User: Which surface of its target, the tRNA(adenine(34)) deaminase from Caldicellulosiruptor, does this 90-residue minibinder cover?

Target: MYIYNVMKKLIDYVSSMEDIPIAAAVLKDGEIISIQKNDSKNAIFHAEILAILDATSKLSTKDLRGCEMVVTKEPCPMCMSAIVLSKVDRLYFGARDFKMGAAESCFKLSQDPNLNHKVEVIGGICEDECKALLKSFFEKRRI

Starting binder: MSSEEYIDEIVELLEGLIPDPKKLGLVLARTVSQPYARSKPVRNALNAVLGGESEEEIAESIQELKEALRKHPEFAEAFAKLVRREAARA

Expert: It covers the target's N-terminal Met1 and Tyr4, Arg90 and Arg96, and a stretch from Glu120 to Lys131 that runs from a strand through a loop into a helix. The binder meets this surface with helices 2 and 3. All structures, and all verdicts on whether a mutation strengthens or weakens binding, are computed rather than measured.

User: What happens in the first trial, with Arg30→Lys, Ser33→Gln and Val49→Ser in the binder?

Expert: Predicted binding is weaker, so the starting design stays. On helix 2, Arg30 originally forms a salt bridge with target Glu120 and lies against Ile122, while Ser33 hydrogen-bonds through its backbone to target Arg96. Val49, on helix 3, only grazes target Met1. The variant cannot be placed reliably, so its contacts are unknown.

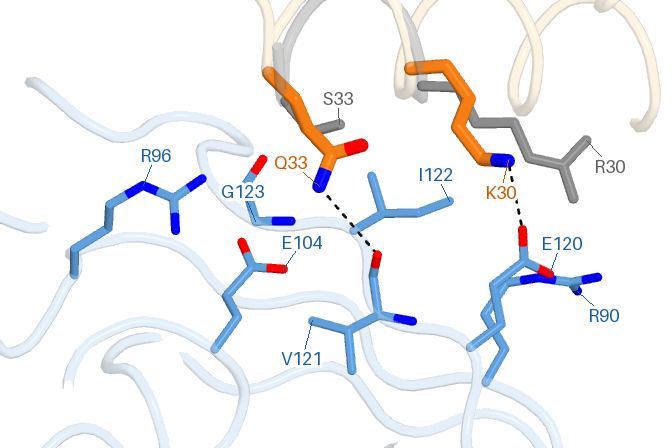
Ser33→Gln and Arg30→Lys, with old side chains gray, new ones orange, and target residues including Arg96, Glu120 and Ile122 blue. Here and below, any dashes link polar atoms that lie close in one sampled model; only those that persist from model to model count as bonds in the text.

User: What about Arg30→Ile, Ser33→Asn and Glu53→Gln?

Expert: These also weaken predicted binding and are dropped. Isoleucine cannot make Arg30's salt bridge, and the binder's loop residue Glu53 hardly reaches target Asn5 to begin with. Helix 2 is the likelier source of trouble, though no dependable model confirms it.

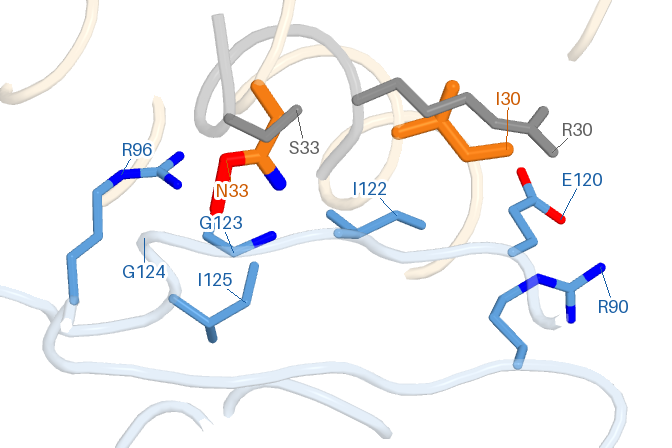
Ser33→Asn and Arg30→Ile, with target Arg90, Arg96, Glu120 and Ile122.

User: And Lys40→Arg with Lys71→Arg?

Expert: Predicted binding is stronger, making this the best design so far. On helix 3, Lys40 only brushes target Asp128, whereas Arg40 forms a salt bridge with it, plausibly because its broad guanidinium group reaches the carboxylate better. Binder Ser33 and Asn47 also gain hydrogen bonds to the backbone of target Gly123 and Gly124, respectively, although binder Arg43 now sits near the target's like-charged Lys131. Position 71, on helix 4, makes no lasting contact either way, but neither mutation is tested alone.

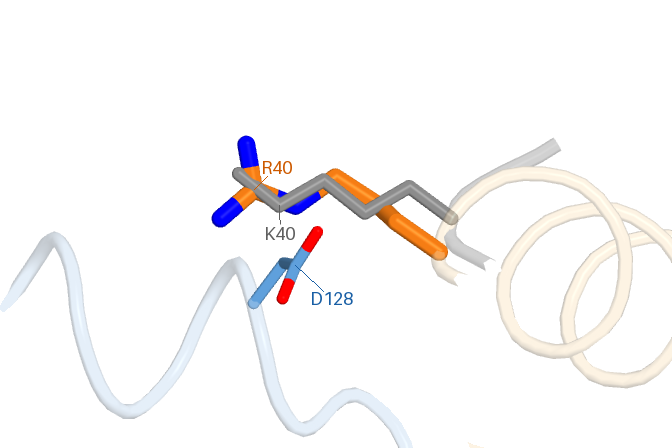
Lys40→Arg beside target Asp128.

User: What does Ser33→Asn do by itself?

Expert: It weakens predicted binding, so serine stays. Ser33 fits against target Ile122 while hydrogen-bonding to Arg96 and Gly123. The variant has no trustworthy bound structure, but one inference is that the larger amide suits this close fit poorly.

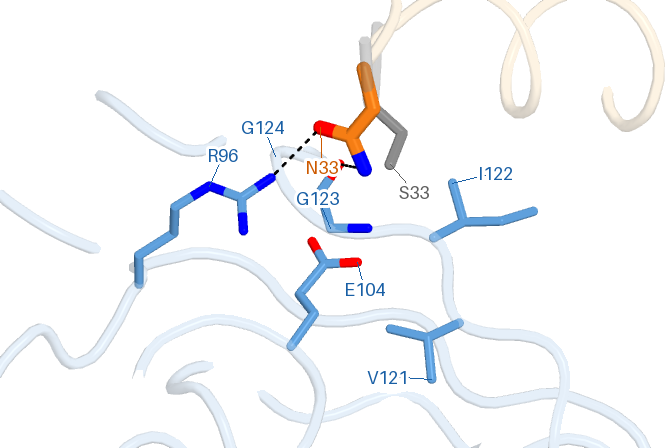
Ser33→Asn among target Arg96, Ile122 and Gly123.

User: How do Leu26→Met, Arg30→Val and Arg43→Asp fare?

Expert: Binding is predicted to be far weaker, and none is kept. Leu26, on helix 2, normally rests against target Arg90, and Arg43, on helix 3, forms salt bridges with target Glu127 and Asp128. The new arrangement is uncertain, but aspartate would face those acids with a repelling charge, and Val30 could not pair with target Glu120.

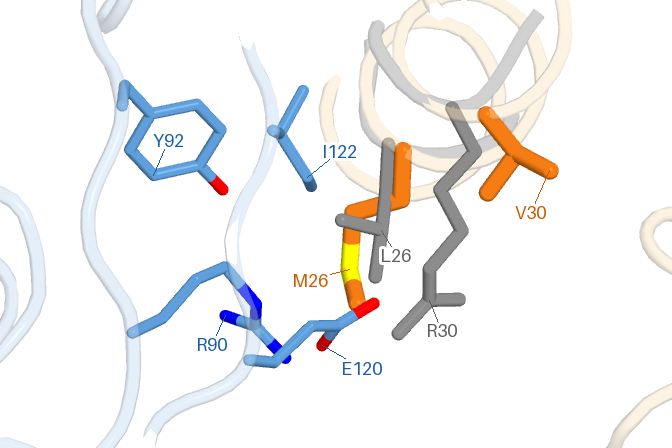
Arg30→Val and Leu26→Met laid onto the earlier design's pose, with target Arg90, Tyr92, Glu120 and Ile122.

User: What follows from Tyr36→Phe and Leu50→Met?

Expert: The pair strengthens predicted binding and is carried forward. On helix 3, Leu50 touches target Tyr4 and shares a backbone hydrogen bond with target Met1. Met50 keeps both contacts and also nestles against target Met1 and Ile125, suggesting that its long, flexible side chain fits this hydrophobic patch better. Loop position 36 has no persistent contact before or after, though it could still contribute.

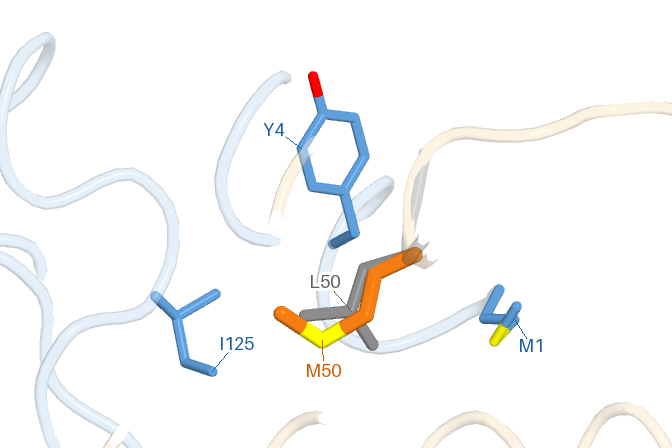
Leu50→Met with target Met1, Tyr4 and Ile125.

User: And Ile18→Lys, Ser33→Asn and Ala68→Val?

Expert: Predicted binding is much weaker, so the set is discarded. Ile18, on helix 1, and Ala68, on helix 4, do not engage the target, and the variant has no reliable placement. Asn33 may disturb serine's fit, and a charge at position 18 might unsettle the binder's fold.

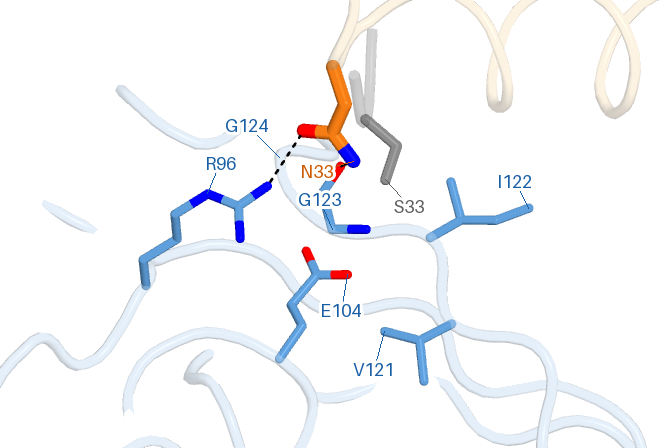
Ser33→Asn near target Arg96, Glu104 and Ile122.

User: What about Ser33→Asn with Phe79→Val?

Expert: Modelled binding is far weaker, and neither is kept. Asn33 retains serine's contacts and adds a hydrogen bond to target Arg96, so its own contacts do not explain the result. Elsewhere, binder Arg43 loses target Glu127, and binder Asn47 loses its bond to target Gly124. Position 79, on helix 5, stays off the interface, but shrinking it might loosen the binder's internal packing.

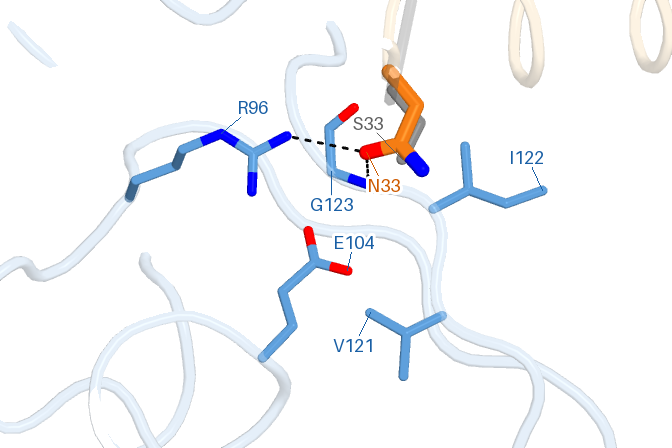
Ser33→Asn with target Arg96, Val121, Ile122 and Gly123.

User: How does Ser33→Asn do with Asn44→Arg?

Expert: The prediction is much weaker binding, leaving the best design so far unchanged. The pair replaces both the close-fitting serine and a helix 3 asparagine that hydrogen-bonds to target Asp128. The model is too uncertain to show what the replacements do.

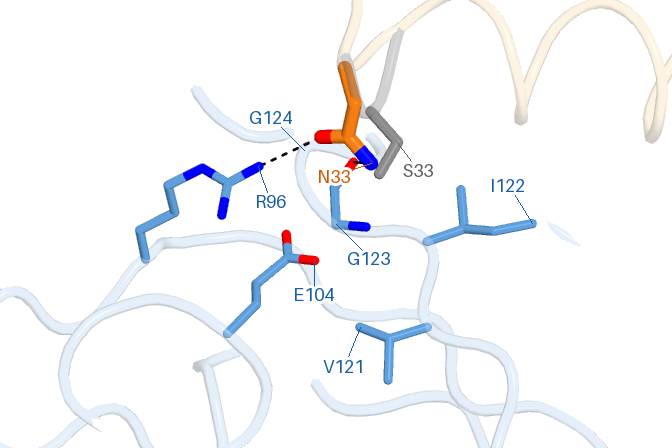
Ser33→Asn alongside target Arg96, Gly123 and Gly124.

User: What comes of Leu26→Pro and Gly51→Lys?

Expert: They make predicted binding far weaker and are dropped. Proline could distort helix 2 where Leu26 meets target Arg90, while lysine adds bulk where Gly51, on helix 3, skims target Tyr4. Without a credible bound structure, both explanations remain inferences.

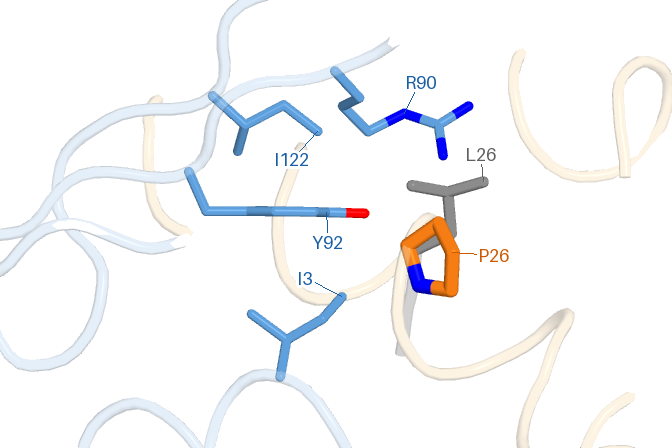
Leu26→Pro with target Ile3, Arg90, Tyr92 and Ile122.

User: And Ala68→Val alone?

Expert: Predicted binding is stronger, and Val68 joins the best design so far. Neither residue holds a contact with the target, so the interface offers no explanation. The larger hydrophobic side chain may improve packing around helix 4.

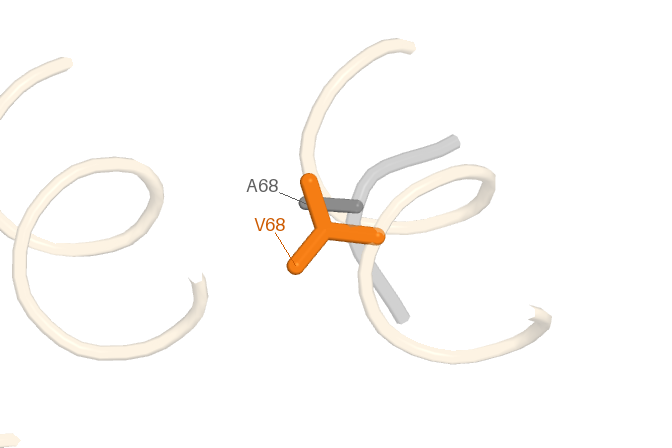
Ala68→Val, with no target residue close enough to be drawn.

User: What does Ser33→Asn alone do to this updated design?

Expert: Predicted binding becomes far weaker, so Ser33 remains. Asn33 still hydrogen-bonds to target Arg96 and Gly123, but lacks serine's backbone bond to Arg96 and its packing against Ile122. Binder Leu28 and Arg43 stop packing against target Met1 and Glu127, respectively. Binder Asn47 gains contact with target Tyr4, and binder Arg89 a salt bridge with target Glu120, apparently without compensating. The larger residue may shift how the whole binder sits.

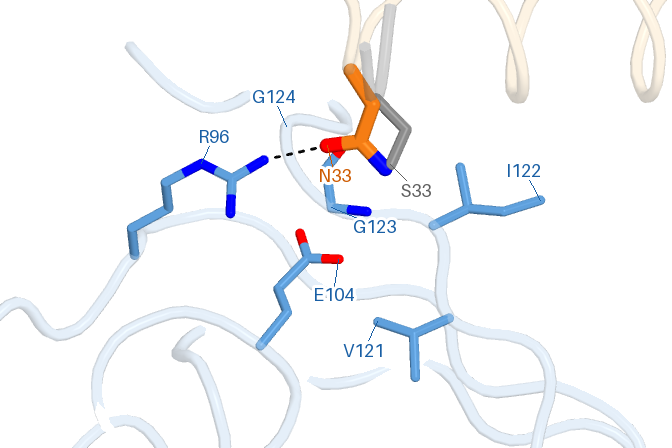
Ser33→Asn amid target Arg96, Ile122, Gly123 and Gly124.

User: And Ser33→Asn with Asn44→Arg, now that Val68 is present?

Expert: Much weaker binding is predicted, and the pair is rejected. Asn33 hydrogen-bonds to target Arg96 and the backbone of Val121 and Gly123, but its own backbone no longer bonds to Arg96. Arg44 trades asparagine's hydrogen bond to target Asp128 for a glancing touch, and the binder's loop residue Arg38 stops packing against target Arg96.

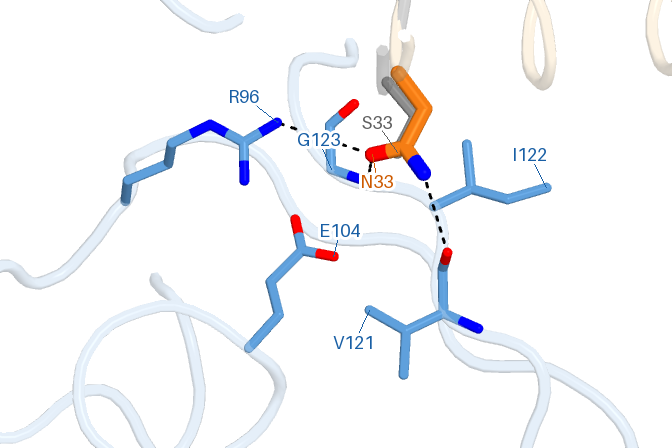
Ser33→Asn beside target Arg96, Val121 and Gly123.

User: What is the effect of Arg43→His?

Expert: It leaves predicted binding far weaker, so arginine stays. His43 rests against target Gly124 and gives up the salt bridges with Glu127 and Asp128. Being shorter and mostly neutral, histidine probably cannot serve this acidic patch. Hydrogen bonds from binder Ser33 to target Gly123 and from binder Asn44 to target Asp128 also disappear.

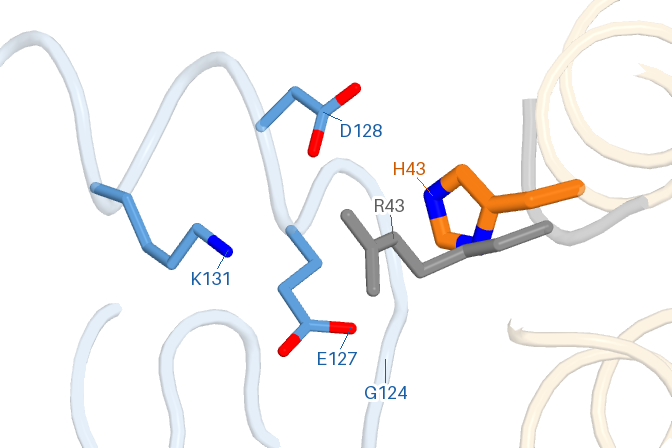
Arg43→His with target Gly124, Glu127, Asp128 and Lys131.

User: How about Asn44→Arg, Ala59→Leu and Glu67→Arg?

Expert: Together they give stronger predicted binding, and all three are carried forward. The contacts do not show why: Arg44 merely grazes target Asp128, to which Asn44 hydrogen-bonds, and positions 59 and 67, on helix 4, remain off the interface. Added positive charge or better internal packing might help, but no single mutation can be credited.

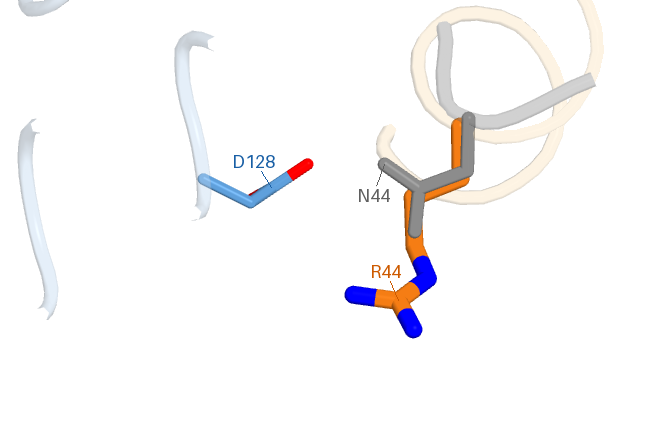
Asn44→Arg beside target Asp128.

User: What about Ser33→Asn, Gly52→Ala and Lys66→Arg?

Expert: Computed binding is much weaker, and the set is dropped. Position 33 again loses its backbone bond to target Arg96, though asparagine bonds to that residue another way. In the binder, loop residue Ala52 newly brushes target Met1, and position 66, on helix 4, stays out of contact. Binder Asn47 gains target Tyr4, but Arg40 loses its salt bridge, and Leu28 and Arg43 lose their packing against target Met1 and Glu127.

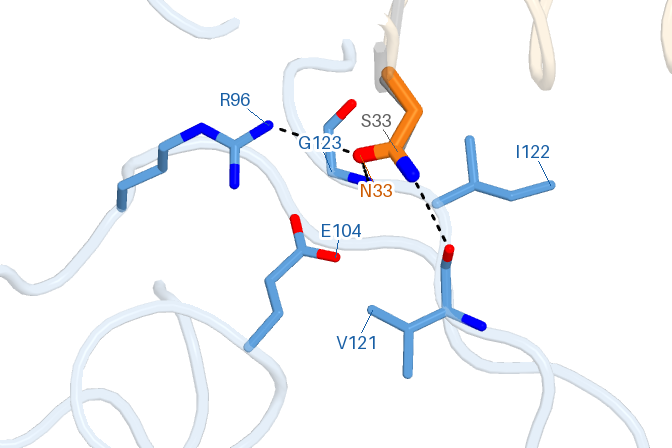
Ser33→Asn near target Arg96, Ile122 and Gly123.

User: And Ser33→Asn with Gln63→Glu?

Expert: Predicted binding is far weaker, so neither is adopted. Asn33 swaps the backbone bond to target Arg96 for another hydrogen bond to it and adds one to Val121. Binder Arg44 gains a salt bridge with target Asp128, while position 63, on helix 4, has no lasting contact either way. These contacts do not account for so large a drop.

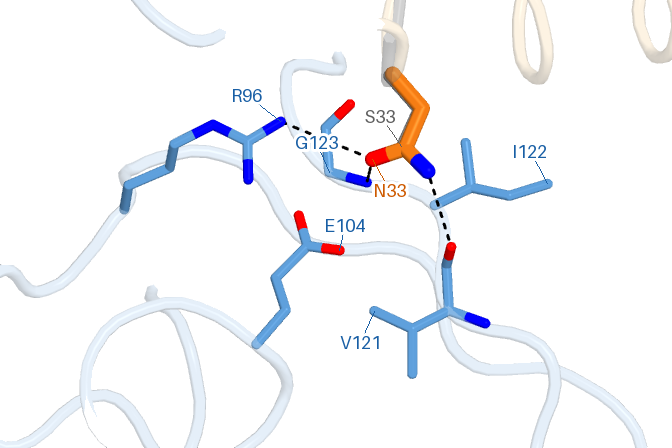
Ser33→Asn with target Arg96, Val121 and Ile122.

User: Which design is best overall?

Expert: The one carrying Tyr36→Phe, Lys40→Arg, Asn44→Arg, Leu50→Met, Ala59→Leu, Glu67→Arg, Ala68→Val and Lys71→Arg. Its predicted binding is far stronger than the starting design's, and its interface is modelled with confidence.

Final binder: MSSEEYIDEIVELLEGLIPDPKKLGLVLARTVSQPFARSRPVRRALNAVMGGESEEEILESIQELKRVLRRHPEFAEAFAKLVRREAARA

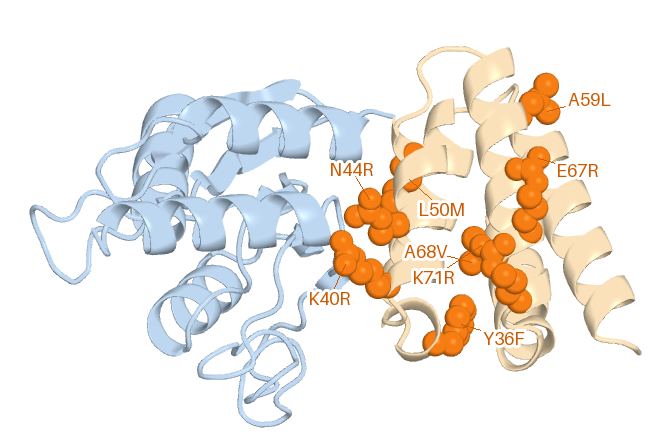
The whole final complex, with the target pale blue, the binder pale orange, and side chains that differ from the start as orange spheres.

User: What does this target want from a binder?

Expert: On helix 3, the predictions favor arginines at binder positions 40 and 43, facing the target's acidic Glu127 and Asp128 patch. Binder Asn47 supplies an amide for the backbone of target Gly124 and Cys126. The target's N-terminal patch appears to suit hydrophobic side chains: binder Leu24, Leu28 and Ile58 against Met1, and binder Met50 against Tyr4 and Ile125.

On helix 2, they favor keeping Leu26 against target Arg90, Arg30 paired with target Glu120, and Val32 over target Gly124, although none of these is tested alone. Position 33 seems to need its small serine, since every variant with asparagine or glutamine there has weaker predicted binding, even when hydrogen bonds are added.

The predictions argue against enlarging Ser33 to an amide, removing Arg43's positive charge and, less certainly, putting proline in helix 2. They also favor valine at binder position 68, which shows that a residue outside the interface can matter.